# Antibody variants against a Clostridium DUF3795 domain-containing protein

Target sequence (residues cited without a prefix): MGVAFKDVNFNELVNKLAPCCLEDEVCSTCTKEKCLIGYGKECIKGCLKNKVTYVENGYGNIPITDTKLYDKDYVITAIADILKRCKSCQENHYDNCIINVLRNCYEISLFGEGQEYQGSTFMYLNGLKSINEEMADKIFAKYSEK

Starting antibody Fv (heavy chain H:, light chain L:, each numbered sequentially): VH: QVQLQQSGAELVKPGASVKLSCKASGYTSTYEYTYWVKQRPGQGLEWIGEIDPETGNTNFNEKFKSKATLTVDKSSSTAYMQLSSLTSEDSAVYYCTRNGAFEYWGQGTLVTVSA VL: DIQMTQSPASLSVSVGETVTITCRASENINNDLAWYQQKQGKSPQLLVYAADFLEDGVPSRFSGSGSGTQYSLKINSLQSEDFGSYYCQHYSDSSTTFGGGTKLEIK

In silico complex, binder last:
């Protein structure tokens, strides 16, 4: 199970996720099956309605075929926020943890695939540098802001 | 999209029993309990109880513990509520719902208890 | 059991006005509170969950707020389709309780 429901700040998760959503002109008939951000929204709603921090088959249902071009600055900000908040979740990074599901959605939108996180922000960012140094530096810069 | 289809209206005599059904179709989570809610004509909503589809375990509003019996048939995705020893106070619309915050509602089943 | 006190019991207002409905819980419910709209002859429909999260498809003129034991539903710029009954509900523990309801009538 991992992180207690009260320890997850769902309002902040939504505040960072919502700006990533493309406008109605791009997504007038958006479905969660084909939208990384829409899927993230539905996962958060399910967690809130059922008072849980995990998502049934959450990792397996990520719409990895979403090829839409999201605003990189908003997504970078969202990943950085997750890294700041993830300290209490180090022992509980499950595929189905809401934090892990959201981070993977953001990673797919930026890198085309999910990334390893083993409980260390330092190791995570070093791993990202070997894949895309520019993006890793931008995430680190956002993470380092007060 | 989840849909909850409830059984048809019932006209019954005092002292009798009635069994209501609620069939779920569409996507459902294994963690979704079925809840039952009562509404008398012109009155508010009352929670009756809930049932865990995995274990069959129930939890009831104390007011309804001796009135209602909840069961589930997992193979047909159908939940049941039996109301016993019916009186005029049991005349109401009965709803089934899903999720912790009741996102999905059945259309309701009218039960009329009349001599 | 946690008791929910909802007010007002009824309200007669005009289109375009702003309405606030309140619910008070007998103890802290930690934002495990939902709001429902019920139009005459229909099943209730979820408007707000977790105190301040708006259900998909619900117009932005609806909003929920509150914490602890005090919660509110606000309807800005009331529309004719908004009349009906409104209920709050806690789901904080293994039981749940509805508020007594608020009947919203168009003047």
């Amino acid at each position: 199970m991992g992180v207690a429901f009260k320890d997850v700040n769902f309002n902040e998760l939504v505040n960072k996720l919502a700006p990533c959503c493309l406008e109605d002109e791009v997504c007038s008939t958006c479905t969660k099956e084909k939208c990384l951000i829409g899927y993230g929204k539905e996962c958060i709603k399910g967690c809130l309605k059922n008072k849980v921090t995990y998502v049934e088959n959450g990792y397996g249902n990520i719409p990895i075929t979403d090829t839409k071009l999201y605003d990189k600055d908003y997504v970078i900000t969202a990943i950085a926020d997750i890294l700041k908040r993830c300290k209490s979740c180090q022992e509980n990074h499950y595929d189905n943890c809401i934090i892990n599901v959201l981070r993977n959605c953001y990673e797919i939108s930026l890198f085309g695939e999910g990334q390893e996180y083993q409980g260390s922000t330092f190791m995570y960012l070093n791993g990202l540098k070997s894949i895309n140094e520019e993006m890793a530096d931008k995430i680190f810069a956002k993470y380092s802001e007060k | 999209q989840v849909q909850l289809q409830q059984s048809g209206a019932e006209l019954v005599k005092p002292g009798a029993s009635v069994k209501l059904s609620c069939k779920a179709s569409g996507y459902t989570s294994t963690y979704e309990y079925t809840y039952w809610v009562k509404q008398r004509p012109g009155q508010g909503l009352e929670w009756i109880g809930e049932i865990d589809p995995e274990t069959g375990n129930t939890n009831f509003n104390e007011k309804f513990k001796s009135k209602a019996t909840l069961t589930v048939d997992k193979s047909s995705s159908t939940a049941y509520m039996q109301l016993s020893s019916l009186t005029s106070e049991d005349s109401a619309v009965y709803y089934c719902t899903r999720n912790g915050a009741f996102e999905y509602w059945g259309q309701g089943t009218l039960v009329t208890v009349s001599a | 059991d946690i008791q929910m006190t909802q007010s007002p019991a009824s309200l007669s207002v005009s289109v375009g006005e702003t309405v606030t409905i309140t619910c008070r819980a007998s103890e802290n419910i930690n934002n495990d509170l939902a709001w429902y709209q019920q139009k005459q002859g229909k099943s209730p429909q979820l408007l707000v969950y977790a105190a301040d999260f708006l259900e998909d498809g619900v117009p932005s003129r609806f909003s929920g707020s509150g914490s602890g034991t005090q919660y509110s539903l606000k309807i800005n710029s009331l529309q004719s389709e908004d009349f009906g009954s409104y209920y709050c509900q806690h789901y904080s523990d293994s039981s749940t309780t509805f508020g007594g309801g608020t009947k919203l009538e168009i003047k």

All structures and outcomes here are computed, and none has been tested in the laboratory.

## H:N57D + H:G100A

Q: H:Asn57 in CDR-H2 has no steady target contact, and H:Gly100 in CDR-H3 only grazes Lys49 and Asn50. What do aspartate and alanine change?

A: The variant is predicted to strengthen binding and becomes the baseline. H:Asp57 makes no steady contact either, but the H:Ala100 backbone hydrogen-bonds to Asn50 and the Lys49 backbone. Alanine is less flexible than glycine and may steady the loop, although the two replacements are not tested separately.

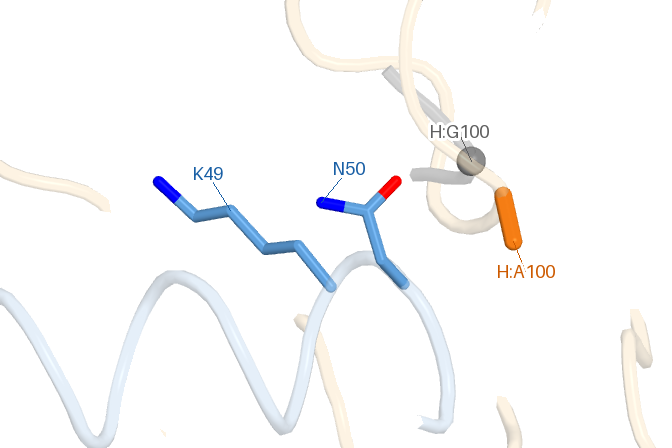
H:G100A beside Lys49 and Asn50, with the old side chain gray, the new one orange and target residues blue. These views use one predicted model apiece and draw its polar contacts as dashes; the text follows the consensus of the predictions, so the two can differ.

## H:N99Y + L:E55D

Q: H:Asn99 rests against Lys49 and hydrogen-bonds to Asn50, while L:Glu55 in CDR-L2 forms a salt bridge with Lys49. How do a ring and a shorter acid fare?

A: They are predicted to weaken binding greatly, so the baseline stays. No reliable pose emerges. Tyrosine may crowd the site, or aspartate may fall short of the lysine.

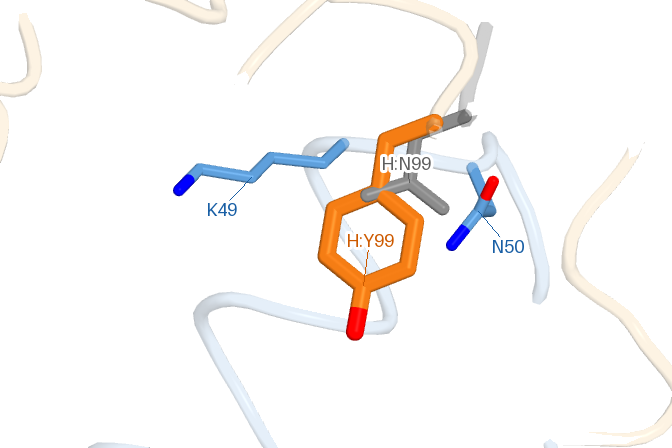
H:N99Y near Lys49 and Asn50.

## H:T28I + L:Y91I

Q: H:Thr28 in CDR-H1 has no lasting contact. L:Tyr91 in CDR-L3 hydrogen-bonds to the Leu48 backbone and meets Lys51 through packing and a backbone hydrogen bond. What if both become isoleucine?

A: Predicted binding is essentially unchanged, and the baseline stands. H:Ile28 stays free, and L:Ile91 keeps only the backbone bond to Lys51. Gains elsewhere, including a hydrogen bond from H:Tyr27 to Glu56, may offset losses such as the bond from H:Ala100 to Asn50.

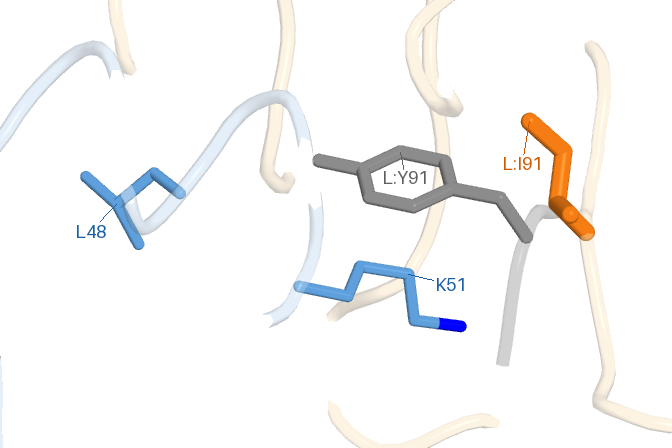
L:Y91I with Leu48 and Lys51.

## H:A101S + L:Y49D

Q: H:Ala101 lies against Lys49, their backbones hydrogen-bonded. Framework residue L:Tyr49 covers Lys45, Leu48 and Lys49 on a target helix. What happens with serine and aspartate?

A: The pair is predicted to weaken binding sharply and is dropped. The model cannot place the antibody with confidence. Aspartate might seem suited to two lysines, but it probably cannot replace a ring spread over their hydrocarbon stems and the leucine. Serine may also contribute.

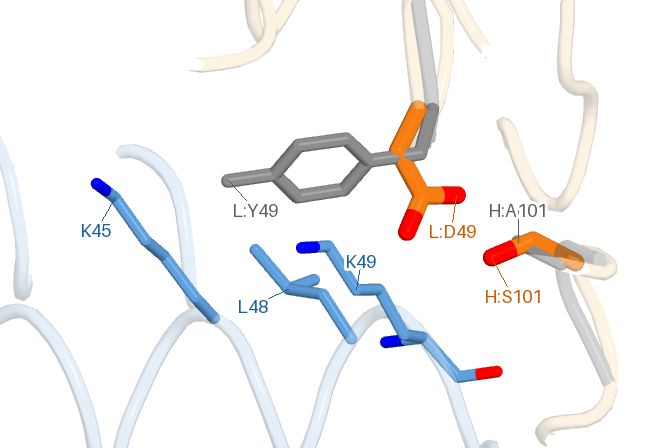
L:Y49D and H:A101S laid onto the baseline pose, with Lys45, Leu48 and Lys49.

## H:D52L + H:A100G

Q: H:Asp52 in CDR-H2 has no steady contact, while the H:Ala100 backbone bonds to Lys49 and Asn50. What follows from leucine at the first and a return to glycine at the second?

A: Binding is predicted to weaken markedly, leaving the baseline in place. H:Gly100 keeps the Asn50 bond but loses the one to Lys49, and H:Asn99 stops packing against Asn50. This fits a more flexible loop, though H:Leu52, also away from the target, could harm the antibody's own structure.

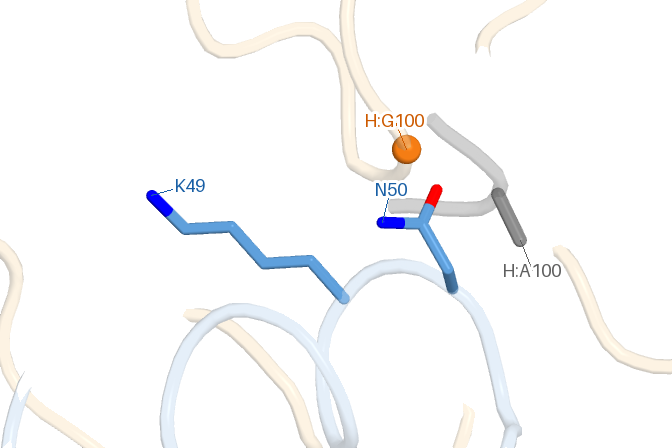
H:A100G next to Lys49 and Asn50.

## L:F53I + L:D93S

Q: L:Phe53 in CDR-L2 sits against Asn11, Val14 and Leu48, and the L:Asp93 backbone in CDR-L3 hydrogen-bonds to Lys51. How do isoleucine and serine compare?

A: This variant is predicted to weaken binding severely and is set aside. Its pose is uncertain. Serine retains the same backbone groups, so the lost phenyl ring is the likelier cause: branched isoleucine may not span the same helical surface.

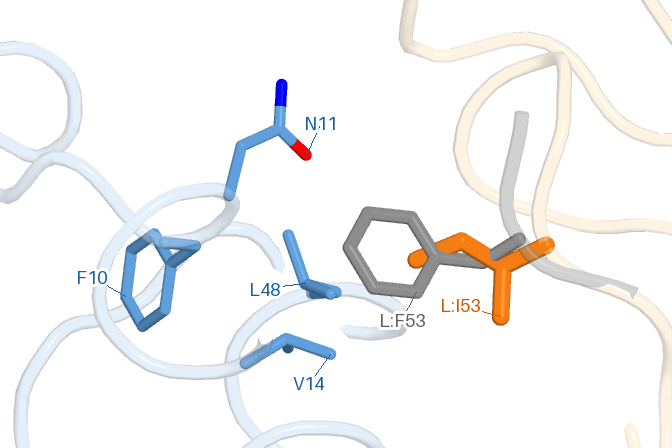
L:F53I among Phe10, Asn11, Val14 and Leu48.

## H:A100L + L:Y49F

Q: H:Ala100 bonds to Lys49 and Asn50 through its backbone, and L:Tyr49 lies over Lys45, Leu48 and Lys49. What comes of enlarging one and removing the other's hydroxyl?

A: The prediction is about level, so neither replacement is kept. H:Leu100 retains both bonds and adds packing against Asn50 and Lys51, while L:Phe49 touches the same residues as tyrosine. The ring seems to matter more than the hydroxyl.

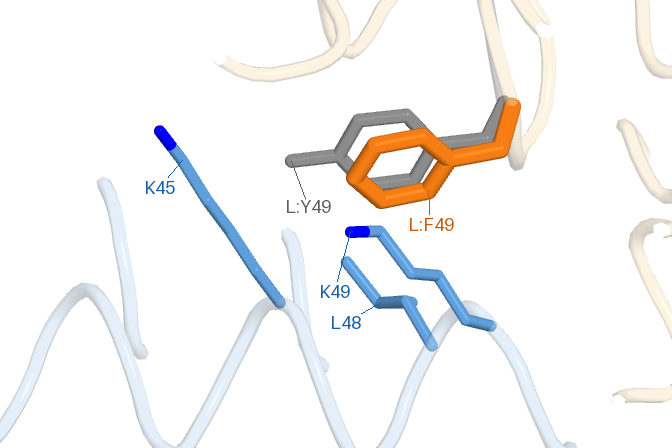
L:Y49F over Lys45, Leu48 and Lys49.

## H:N99I + L:D32W

Q: H:Asn99 packs against Lys49 and Asn50 and hydrogen-bonds to the latter. L:Asp32 in CDR-L1 touches only Lys51. What do two hydrophobic side chains do here?

A: Together they are predicted to strengthen binding, giving a new baseline. H:Ile99 keeps the packing without the hydrogen bond. L:Trp32 reaches Val3, Phe5 and Leu48 as well as Lys51, while L:Tyr91 loses its backbone bond to Lys51. Covering this nonpolar patch plausibly drives the gain, though isoleucine may share the credit.

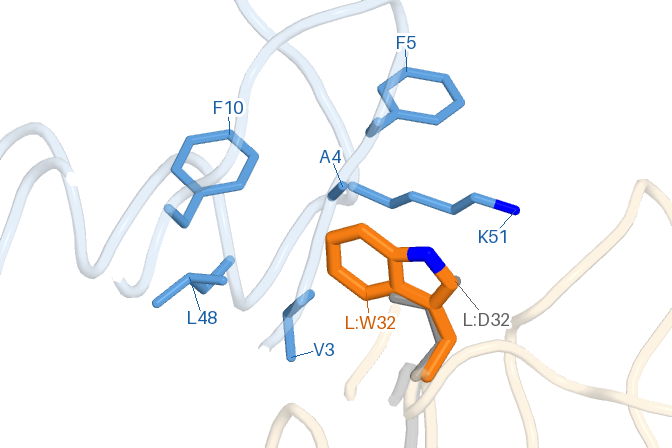
L:D32W with Val3, Phe5, Phe10, Leu48 and Lys51.

## H:A101E + L:Y49F

Q: H:Ala101 holds Lys49 by packing and a backbone bond, and L:Tyr49 contacts Lys45, Leu48 and Lys49. What is the effect of glutamate paired with phenylalanine?

A: The combination is predicted to weaken binding greatly and is discarded. No dependable pose is found. Since L:Y49F was tolerated in an earlier variant, suspicion falls on glutamate, which may not fit so close to the target backbone despite its complementary charge.

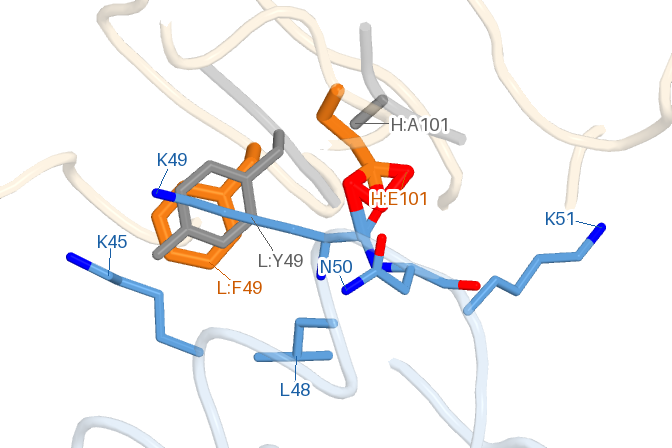
L:Y49F and H:A101E near Lys45, Leu48, Lys49, Asn50 and Lys51.

## H:S29G + L:Y49R

Q: H:Ser29 in CDR-H1 hydrogen-bonds to Glu56, and L:Tyr49 rests on Lys45, Leu48 and Lys49. How does the antibody respond to glycine and arginine?

A: Binding is predicted to weaken steeply, and the baseline holds. The placement is unreliable, but chemistry suggests two costs: glycine lacks the hydroxyl that can bond to Glu56, and arginine brings positive charge toward two lysines.

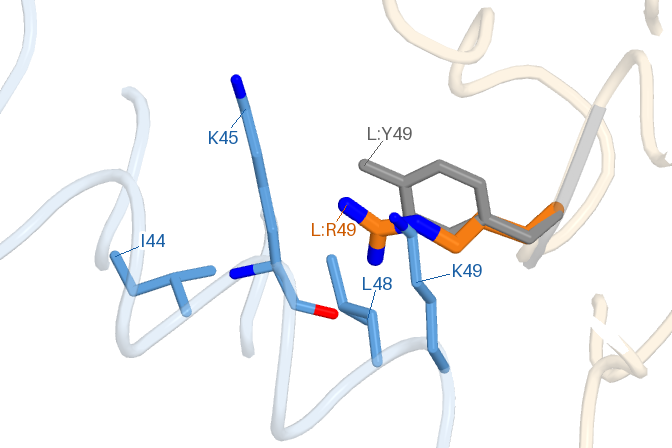
L:Y49R laid onto the baseline pose, with Ile44, Lys45, Leu48 and Lys49.

## H:T30V + H:A101I

Q: H:Thr30 hydrogen-bonds to Glu56, and H:Ala101 meets Lys49 backbone to backbone. What do valine and isoleucine bring?

A: They are predicted to weaken binding substantially and are not carried forward. Both still touch their partners, but without the hydrogen bonds. H:Ser29 also loses its bond to Glu56, and H:Ala100 its bond to Asn50. Valine cannot stand in for a hydroxyl, and isoleucine may push CDR-H3 out of position.

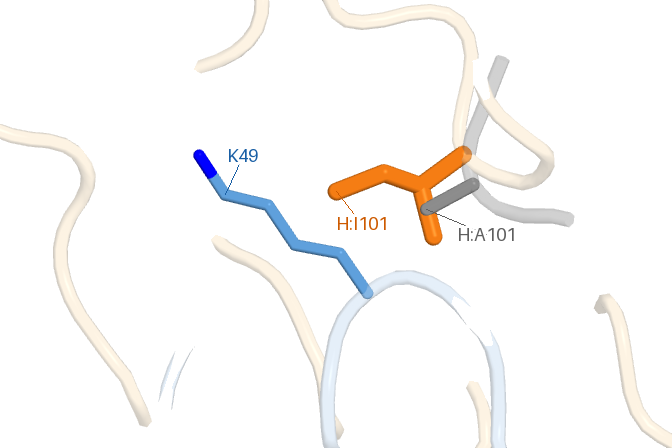
H:A101I beside Lys49.

## H:T30E + L:W32D

Q: H:Thr30 bonds to Glu56, while L:Trp32 spans Val3, Phe5, Leu48 and Lys51. What if both become acidic?

A: The variant is predicted to weaken binding by a wide margin, so the baseline remains. H:Glu30 puts a negative charge near Glu56. L:Asp32 forms a salt bridge with Lys51 but gives up the nonpolar patch. Repulsion and lost packing probably outweigh the new bridge.

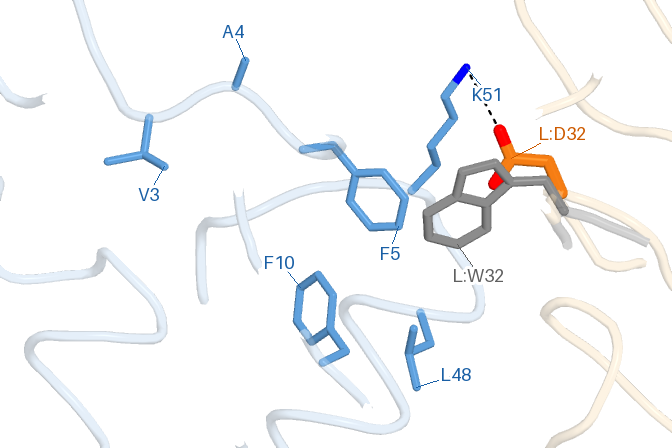
L:W32D with Val3, Phe5, Phe10, Leu48 and Lys51.

## L:W32M + L:Y49W

Q: L:Trp32 touches Val3, Phe5, Leu48 and Lys51, and L:Tyr49 touches Lys45, Leu48 and Lys49. How do other large hydrophobic residues perform?

A: These are predicted to weaken binding heavily, and neither is adopted. L:Met32 reaches only Phe5, and L:Trp49 touches only the two lysines. L:Ala50 and L:Phe53 also lose Leu48. Shape around that leucine appears to matter, beyond hydrophobicity alone.

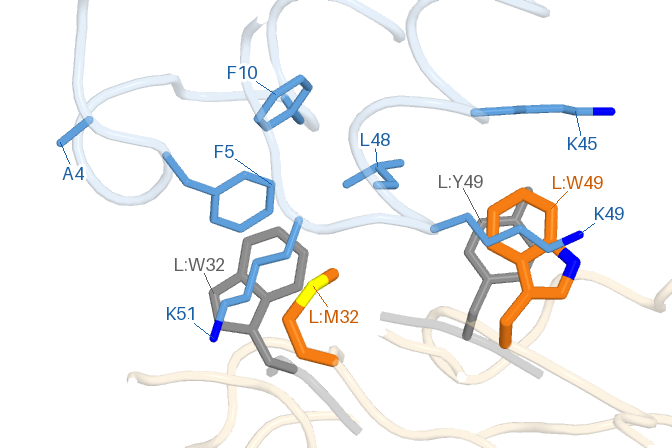
L:W32M and L:Y49W with Phe5, Lys45, Leu48, Lys49 and Lys51.

## H:Y31S + H:F102M

Q: H:Tyr31 in CDR-H1 leans on Glu56, and H:Phe102 in CDR-H3 has no steady target contact. What results from serine and methionine?

A: The pair is predicted to strengthen binding and becomes the baseline. H:Ser31 only brushes Glu56, and H:Met102 makes no steady contact, so the contacts do not explain the gain.

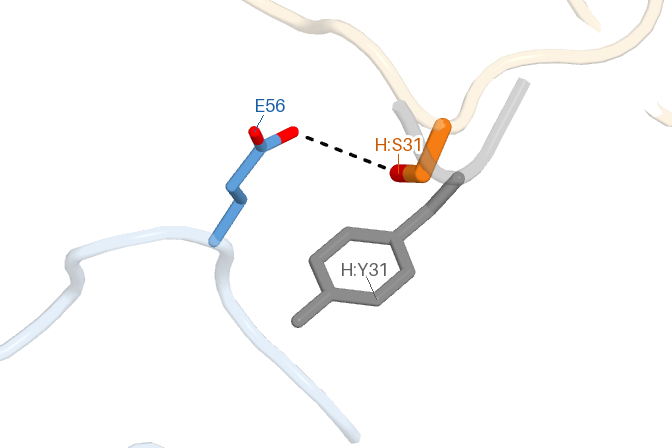
H:Y31S next to Glu56.

## The resulting design

The best design carries H:Y31S + H:N57D + H:N99I + H:G100A + H:F102M + L:D32W. It is predicted to bind far more strongly than the starting antibody, with a confidently modelled interface.

Final sequence: VH: QVQLQQSGAELVKPGASVKLSCKASGYTSTSEYTYWVKQRPGQGLEWIGEIDPETGDTNFNEKFKSKATLTVDKSSSTAYMQLSSLTSEDSAVYYCTRIAAMEYWGQGTLVTVSA VL: DIQMTQSPASLSVSVGETVTITCRASENINNWLAWYQQKQGKSPQLLVYAADFLEDGVPSRFSGSGSGTQYSLKINSLQSEDFGSYYCQHYSDSSTTFGGGTKLEIK

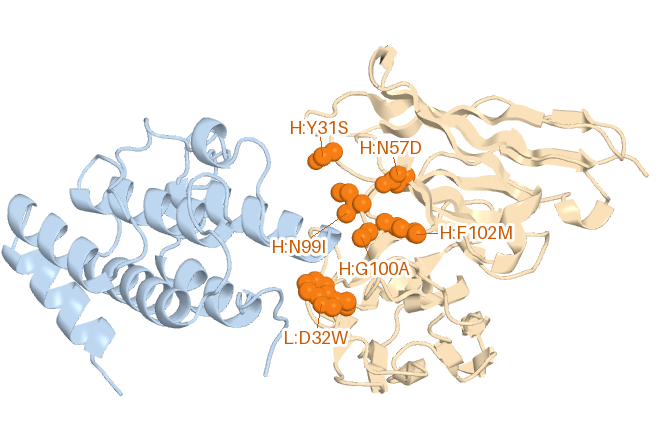
The whole final complex, with the target pale blue, the antibody pale orange and side chains that differ from the start as orange spheres.

## What this target wants from a binder

Because replacements come in pairs, preferences at single positions are inferences. The predictions favor aromatic rings around Leu48: tryptophan at L:32, reaching Val3, Phe5, Phe10 and Lys51; tyrosine or phenylalanine at L:49, covering Lys45 and Lys49; and phenylalanine at L:53, against Asn11 and Val14.

They also favor CDR-H3 lying close to Lys49 and Asn50, with isoleucine at H:99, alanine or leucine at H:100, and alanine at H:101 preserving its backbone bond. Acidic H:Glu103 and L:Glu55 pair with Lys49, and L:Asp56 with Lys45. Glu56 is met by the small hydroxyl residues H:Ser29 and H:Thr30.

The predictions argue against charge or tryptophan at L:49, smaller side chains at L:32 or L:53, glycine at H:100, anything larger than alanine at H:101, and an acid facing Glu56.